# Mutating a nanobody against putative RNase MJ0127

The target was the putative RNase MJ0127 from Methanocaldococcus jannaschii.

Target sequence: MPKKDVRAFLYDILENMKDIIDFTNDMTFDEFLKDKKTQKAVIRSLEVIGEAVKNLPEDFINKYPQVPWKGMARLRDKLIHHYFGINYEIIWDIVINKVPNDIKEIEEIIKDIEGEDENSI

Starting nanobody: EVQLVESGGGVVQPGGSLRLSCAASGFTFSNYAMYWYRQAAGIERELIASINTADKGPYVKSVKGRFTISRDNSENTMYLQMNSLRAEDTGLYYCAKLRGDPYDLVLYPRDEVYYWGQGTLVTVSS

Folding the sequences together gives this model.
Amino acid sequence: MPKKDVRAFLYDILENMKDIIDFTNDMTFDEFLKDKKTQKAVIRSLEVIGEAVKNLPEDFINKYPQVPWKGMARLRDKLIHHYFGINYEIIWDIVINKVPNDIKEIEEIIKDIEGEDENSI
Amino acid sequence: EVQLVESGGGVVQPGGSLRLSCAASGFTFSNYAMYWYRQAAGIERELIASINTADKGPYVKSVKGRFTISRDNSENTMYLQMNSLRAEDTGLYYCAKLRGDPYDLVLYPRDEVYYWGQGTLVTVSS
Repeated sequence: MPKKDVRAFLYDILENMKDIIDFTNDMTFDEFLKDKKTQKAVIRSLEVIGEAVKNLPEDFINKYPQVPWKGMARLRDKLIHHYFGINYEIIWDIVINKVPNDIKEIEEIIKDIEGEDENSI
Repeated sequence: EVQLVESGGGVVQPGGSLRLSCAASGFTFSNYAMYWYRQAAGIERELIASINTADKGPYVKSVKGRFTISRDNSENTMYLQMNSLRAEDTGLYYCAKLRGDPYDLVLYPRDEVYYWGQGTLVTVSS
């Protein structure tokens, strides 16, 4: 897979993570549990993230193990197959405690990739 | 072995303050988000605050502005500073840590996803 195709998937992942942050901005957990529209928007964004991760080459995901790529893909598979029984406390944990760090890690990876292009030839 | 030990509970008057501590061991504390739950008599445990690895975290509406969660990664300890305490804050306060990666836990009920401490009792007397 060409480098620019990988970057396109990374930017898709990053955009959807930033959407999740935007959807839940200033929201408390109590409010999230009662807001079915926001819940569905967050779930959809997580599904898109996991699908984009599935398009990343195995070599790429092994190079950057600091991001839970395979976990994101497994999450997507659970969400599309089990539209009931979702534990929204755990979805909230992902939003508040995982997504912000994953954004930072993916931004660092993008800088690393773009820095390699600048230093090549 | 993961161990979580809460302390700092006690009896206070309304309007008073308490600081709870959660001493953690058996895992790399700085790598994990941490949680405070509370349980009033006859009610299920409720999440009241969490703190991510960047020392930030949300609160539920009933405690926002009165409680402050914090962590000291060098001491493997999480704190809950509770101010302006009310009678409805009475209960057992538990710290908690997820048993695994949250990406793998979305189809499990609450009672199966956490390591829990024993709890520390907070009583706000009239």

All structures and outcomes below were predicted by computer, and none was measured.

## P58Y/V113L

In the starting binder, P58 in CDR2 rested against target W92 and I96, and V113 in CDR3 against target I90. With both mutated, computed binding went up, and this variant became the current lead. Y58 lay on target I96, while L113 kept the contact with I90. Larger side chains may have covered these nonpolar spots better, but this variant alone could not divide the credit.

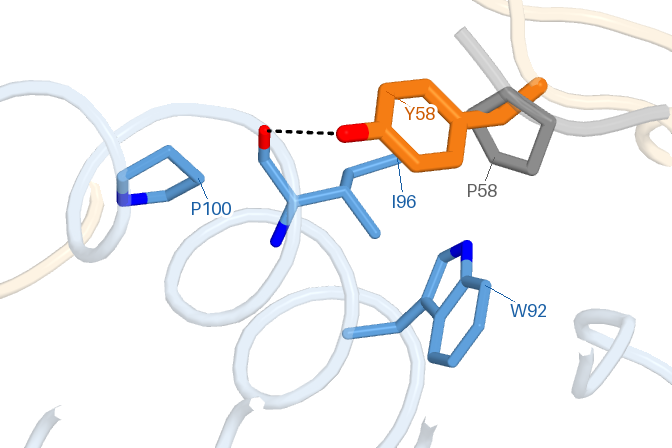
P58Y beside target W92, I96 and P100, with the old side chain gray, the new one orange and target residues blue. The close-ups each come from a single predicted structure, whose polar contacts are dashed; some don't hold up in repeat predictions, and the text doesn't count them.

## L107D

Binder L107 in CDR3 touched target K78, H82 and I86. The aspartate variant was expected to be a stronger binder and was carried forward. D107 gave up I86 but formed a salt bridge with K78, which binder D104 lost. Nearby, binder L105 and V106 gained backbone hydrogen bonds to target N87. A carboxylate probably suited the neighboring lysine and helped the loop settle.

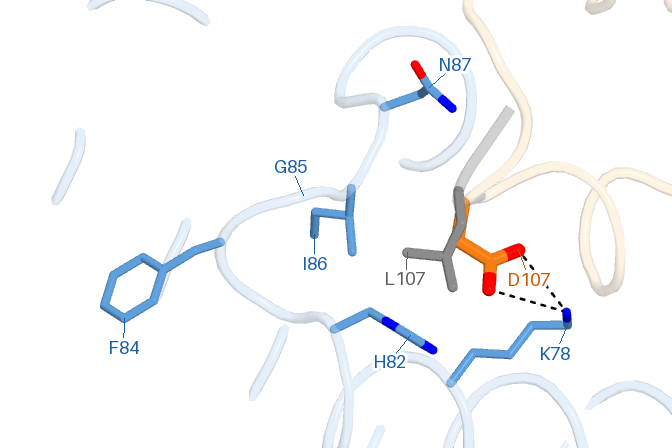
L107D with target K78, H82, I86 and N87.

## S50Y

Binder S50 in CDR2 only grazed target W92 and I96. Tyrosine brought computed binding down, so serine stayed. The ring reached target F29, W92 and D93 and hydrogen-bonded to D93, but binder Y35 lost both its hydrogen bond and its packing with that aspartate. The new contacts apparently did not repay those they displaced.

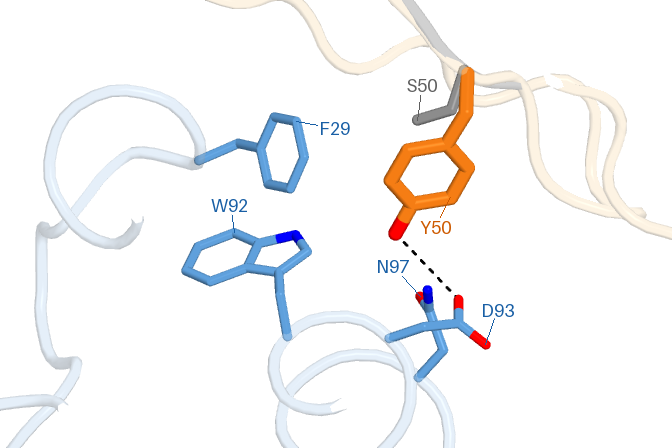
S50Y near target F29, W92, D93 and N97, with the old binder laid onto the new pose.

## F29L

The binder's own F29, in CDR1, made no lasting contact with the target. Computed binding went up with leucine, and the mutation joined the current lead. L29 made no lasting contact either, so the contacts did not explain the gain.

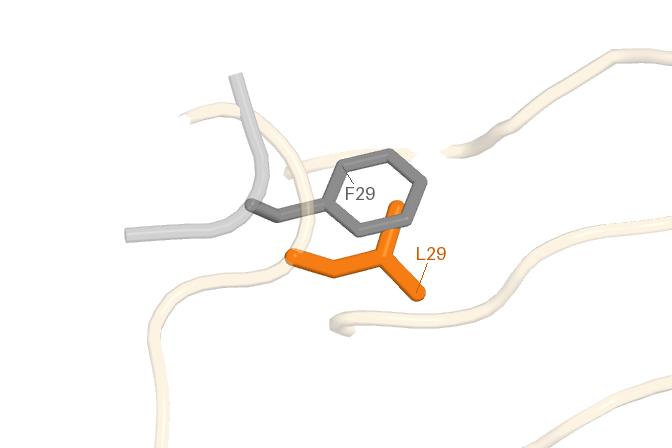
Binder F29L, with no target residue close enough to be drawn.

## V106I

Binder V106 in CDR3 sat among target L75, K78, I86, I90 and I91, its backbone hydrogen-bonded to N87. Isoleucine left computed binding about the same and was not adopted. It preserved all these contacts, suggesting that the site had room for another carbon but little to gain from it.

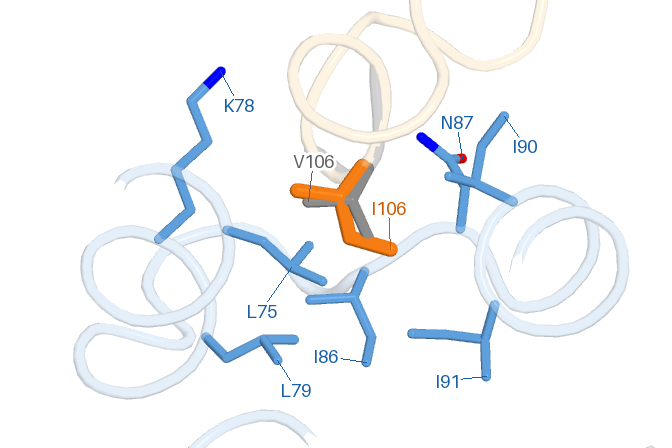
V106I among target L75, K78, I86, N87, I90 and I91.

## N52S/Y58R

In the binder's CDR2, N52 touched target N97 and hydrogen-bonded to the backbone of I96, while Y58 leaned on I96. The double variant was expected to be a slightly weaker binder and was set aside. R58 still lay against I96, but S52 lost the hydrogen bond and only brushed N97. Serine was probably too short to replace asparagine, whereas arginine's long chain may have partly stood in for the ring. Neither mutation was tested alone.

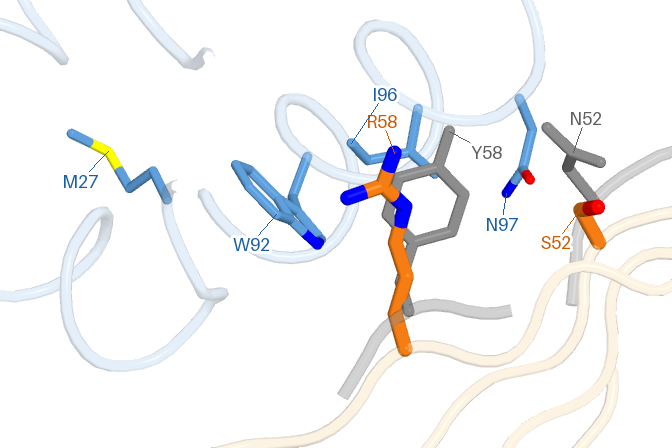
N52S/Y58R with target M27, W92, I96 and N97.

## A33S/Y59N

Binder A33 in CDR1 nestled against target N97, and binder Y59 in CDR2 skimmed target T28 and F29. Computed binding fell sharply with this pair, and the current lead stood. S33 scarcely reached N97, and N59 had no stable partner. Binder N52 also lost its hold on target I96 and N97, and binder L47 left target F29. The disturbance seemed to spread beyond the mutated sites, although this variant could not show which mutation caused it.

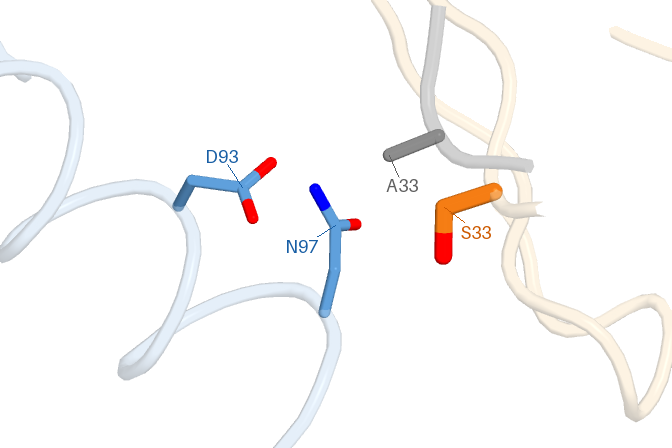
A33S beside target D93 and N97.

## Y58S

The ring of binder Y58 lay on target I96. With serine in its place, computed binding went down, so tyrosine was kept. S58 made only a glancing contact with I96, and binder N52 and T53 each lost a hydrogen bond, to target I96 and N97 respectively. A large side chain here may have steadied the rest of CDR2.

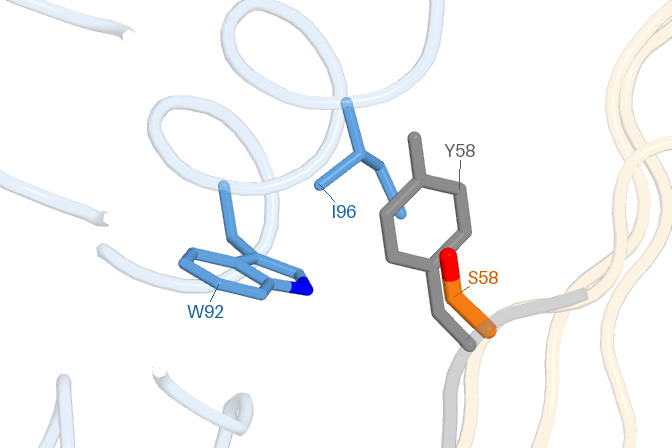
Y58S beside target W92 and I96.

## V106L

Binder V106 occupied the largely nonpolar patch around target L75, I86, I90 and I91. Computed binding was essentially unchanged with leucine, and valine remained. L106 kept the backbone bonds to target N87 and additionally reached L79. As with isoleucine, the patch appeared indifferent to which medium-sized aliphatic side chain filled it.

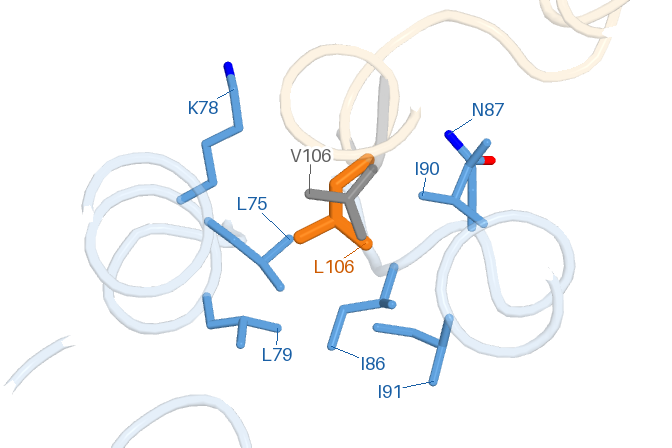
V106L among target L75, L79, I86, N87, I90 and I91.

## Y59N

Binder Y59, in faint contact with target T28 and F29, was next mutated alone. Computed binding held roughly level, and the mutation was not kept. N59 retained only a light touch on T28. The large loss with A33S/Y59N therefore probably came from A33S, alone or in combination. A hydroxyl may have fitted poorly where alanine's methyl group met target N97.

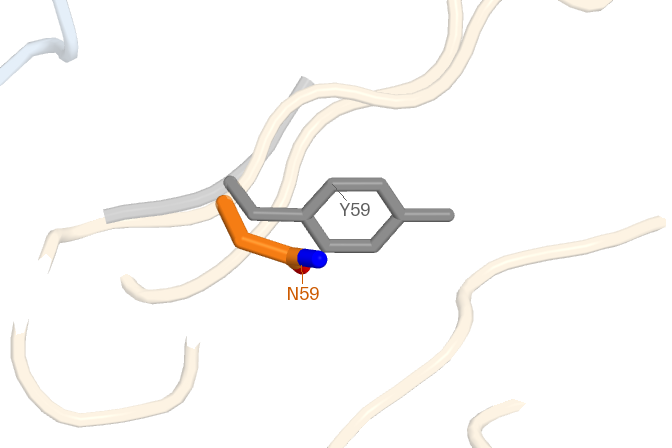
Binder Y59N, with no target residue near enough to be shown.

## Y58P

This mutation returned binder Y58, the partner of target I96, to the starting proline. The result was expected to be a much weaker binder and was discarded. P58 only skirted target F29 and W92, and binder N52 lost its bond to the I96 backbone. Proline probably lacked the necessary reach, and its rigid backbone may have added to the cost. This reversal showed the predicted value of Y58 in the current lead, while leaving that of L113 unknown.

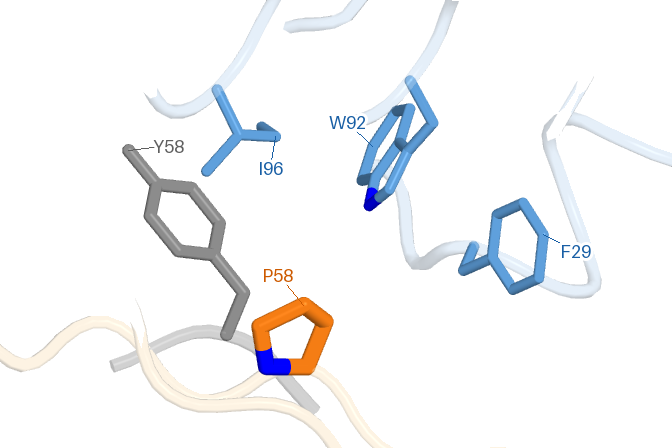
Y58P near target F29, W92 and I96.

## D107L

Binder D107, salt-bridged to target K78, was changed back to leucine. Computed binding went down slightly, so aspartate stayed. L107 touched target K78, H82 and I86, and binder D104 recovered its bridge to K78, but binder L105 lost its backbone bond to target N87. As with L107D, charge pairing from this position seemed worth somewhat more than broader nonpolar contact.

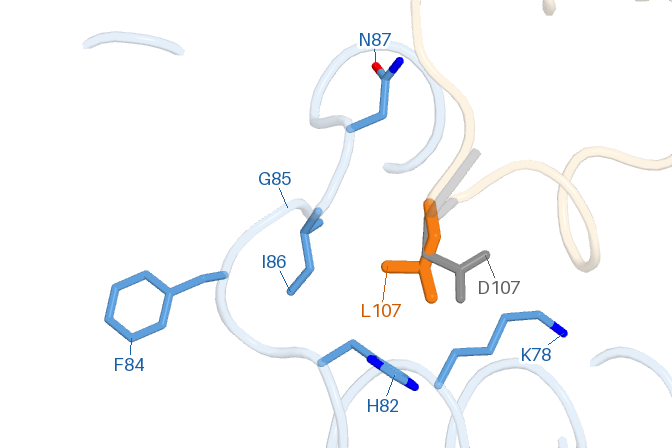
D107L with target K78, H82, I86 and N87.

## D101R/Y103D

In the binder's CDR3, D101 formed a salt bridge with target R74, and Y103 spread across target P68, G71, M72, L75, I94 and K98. This variant was expected to be a slightly weaker binder and was not retained. R101 placed a positive charge near R74. D103 covered less of the target but made its own bridge to R74, while binder D107 lost its bridge to target K78. The new ion pair may have offset some of the repulsion and lost packing, though the two mutations were not separated.

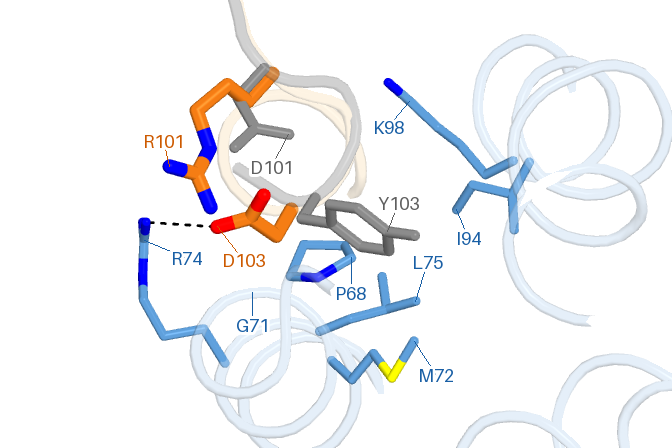
D101R/Y103D with target P68, G71, M72, R74, L75, I94 and K98.

## S50Q/V106W

Binder S50 lightly touched target I96, while binder V106 filled the patch beside target L75 and I90. Computed binding dropped steeply with the two mutations, and the current lead was kept. Q50 met target W92 and I96 and hydrogen-bonded to W92. W106 touched only target K78 and H82, having lost the nonpolar patch and the backbone bonds to N87. Tryptophan was probably too bulky for a site that accepted valine, isoleucine and leucine, but Q50 may also have contributed.

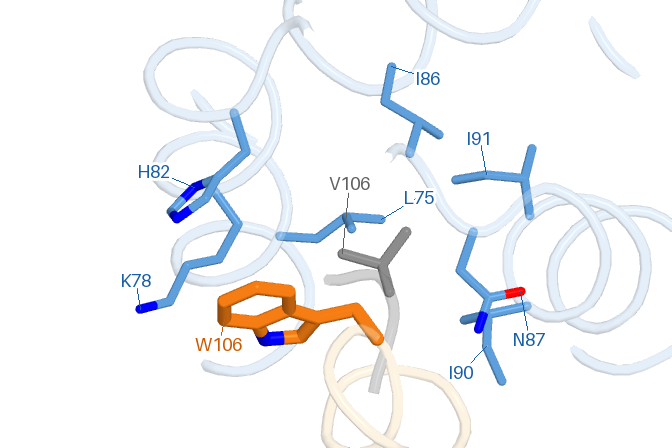
V106W with target L75, K78, H82, I86, N87, I90 and I91.

## The resulting design and what the target favored

The best design carried F29L/P58Y/L107D/V113L. It was expected to be a much stronger binder than the starting nanobody, and its interface was predicted with confidence.

Final sequence: EVQLVESGGGVVQPGGSLRLSCAASGFTLSNYAMYWYRQAAGIERELIASINTADKGYYVKSVKGRFTISRDNSENTMYLQMNSLRAEDTGLYYCAKLRGDPYDLVDYPRDELYYWGQGTLVTVSS

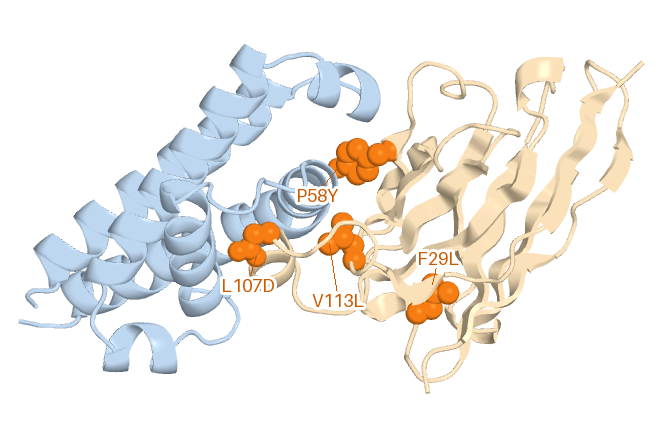
The whole final complex, with the target pale blue, the binder pale orange and side chains that differ from the start as orange spheres.

In the binder's CDR3, the predictions favored a medium-sized aliphatic residue at 106, set among target L75, I86, I90 and I91, with the loop backbone bonded to target N87. They preferred aspartate at 107, opposite target K78. The best design also kept binder D101 and D104 paired with target R74, and the ring of Y103 across the adjoining surface.

Around target D93, I96 and N97, the predictions favored a large residue at binder position 58, with tyrosine the best of those tried. They also supported keeping a small serine at 50 and, less directly, A33 and the hydrogen-bonding Y35 and N52. Leucine at binder position 29 helped for no evident reason.

The changes to avoid, by these predictions, were serine or proline at binder position 58, tyrosine at 50, and probably serine at 33 and tryptophan at 106. Added contacts did not ensure higher computed binding, especially when existing hydrogen bonds were lost in exchange.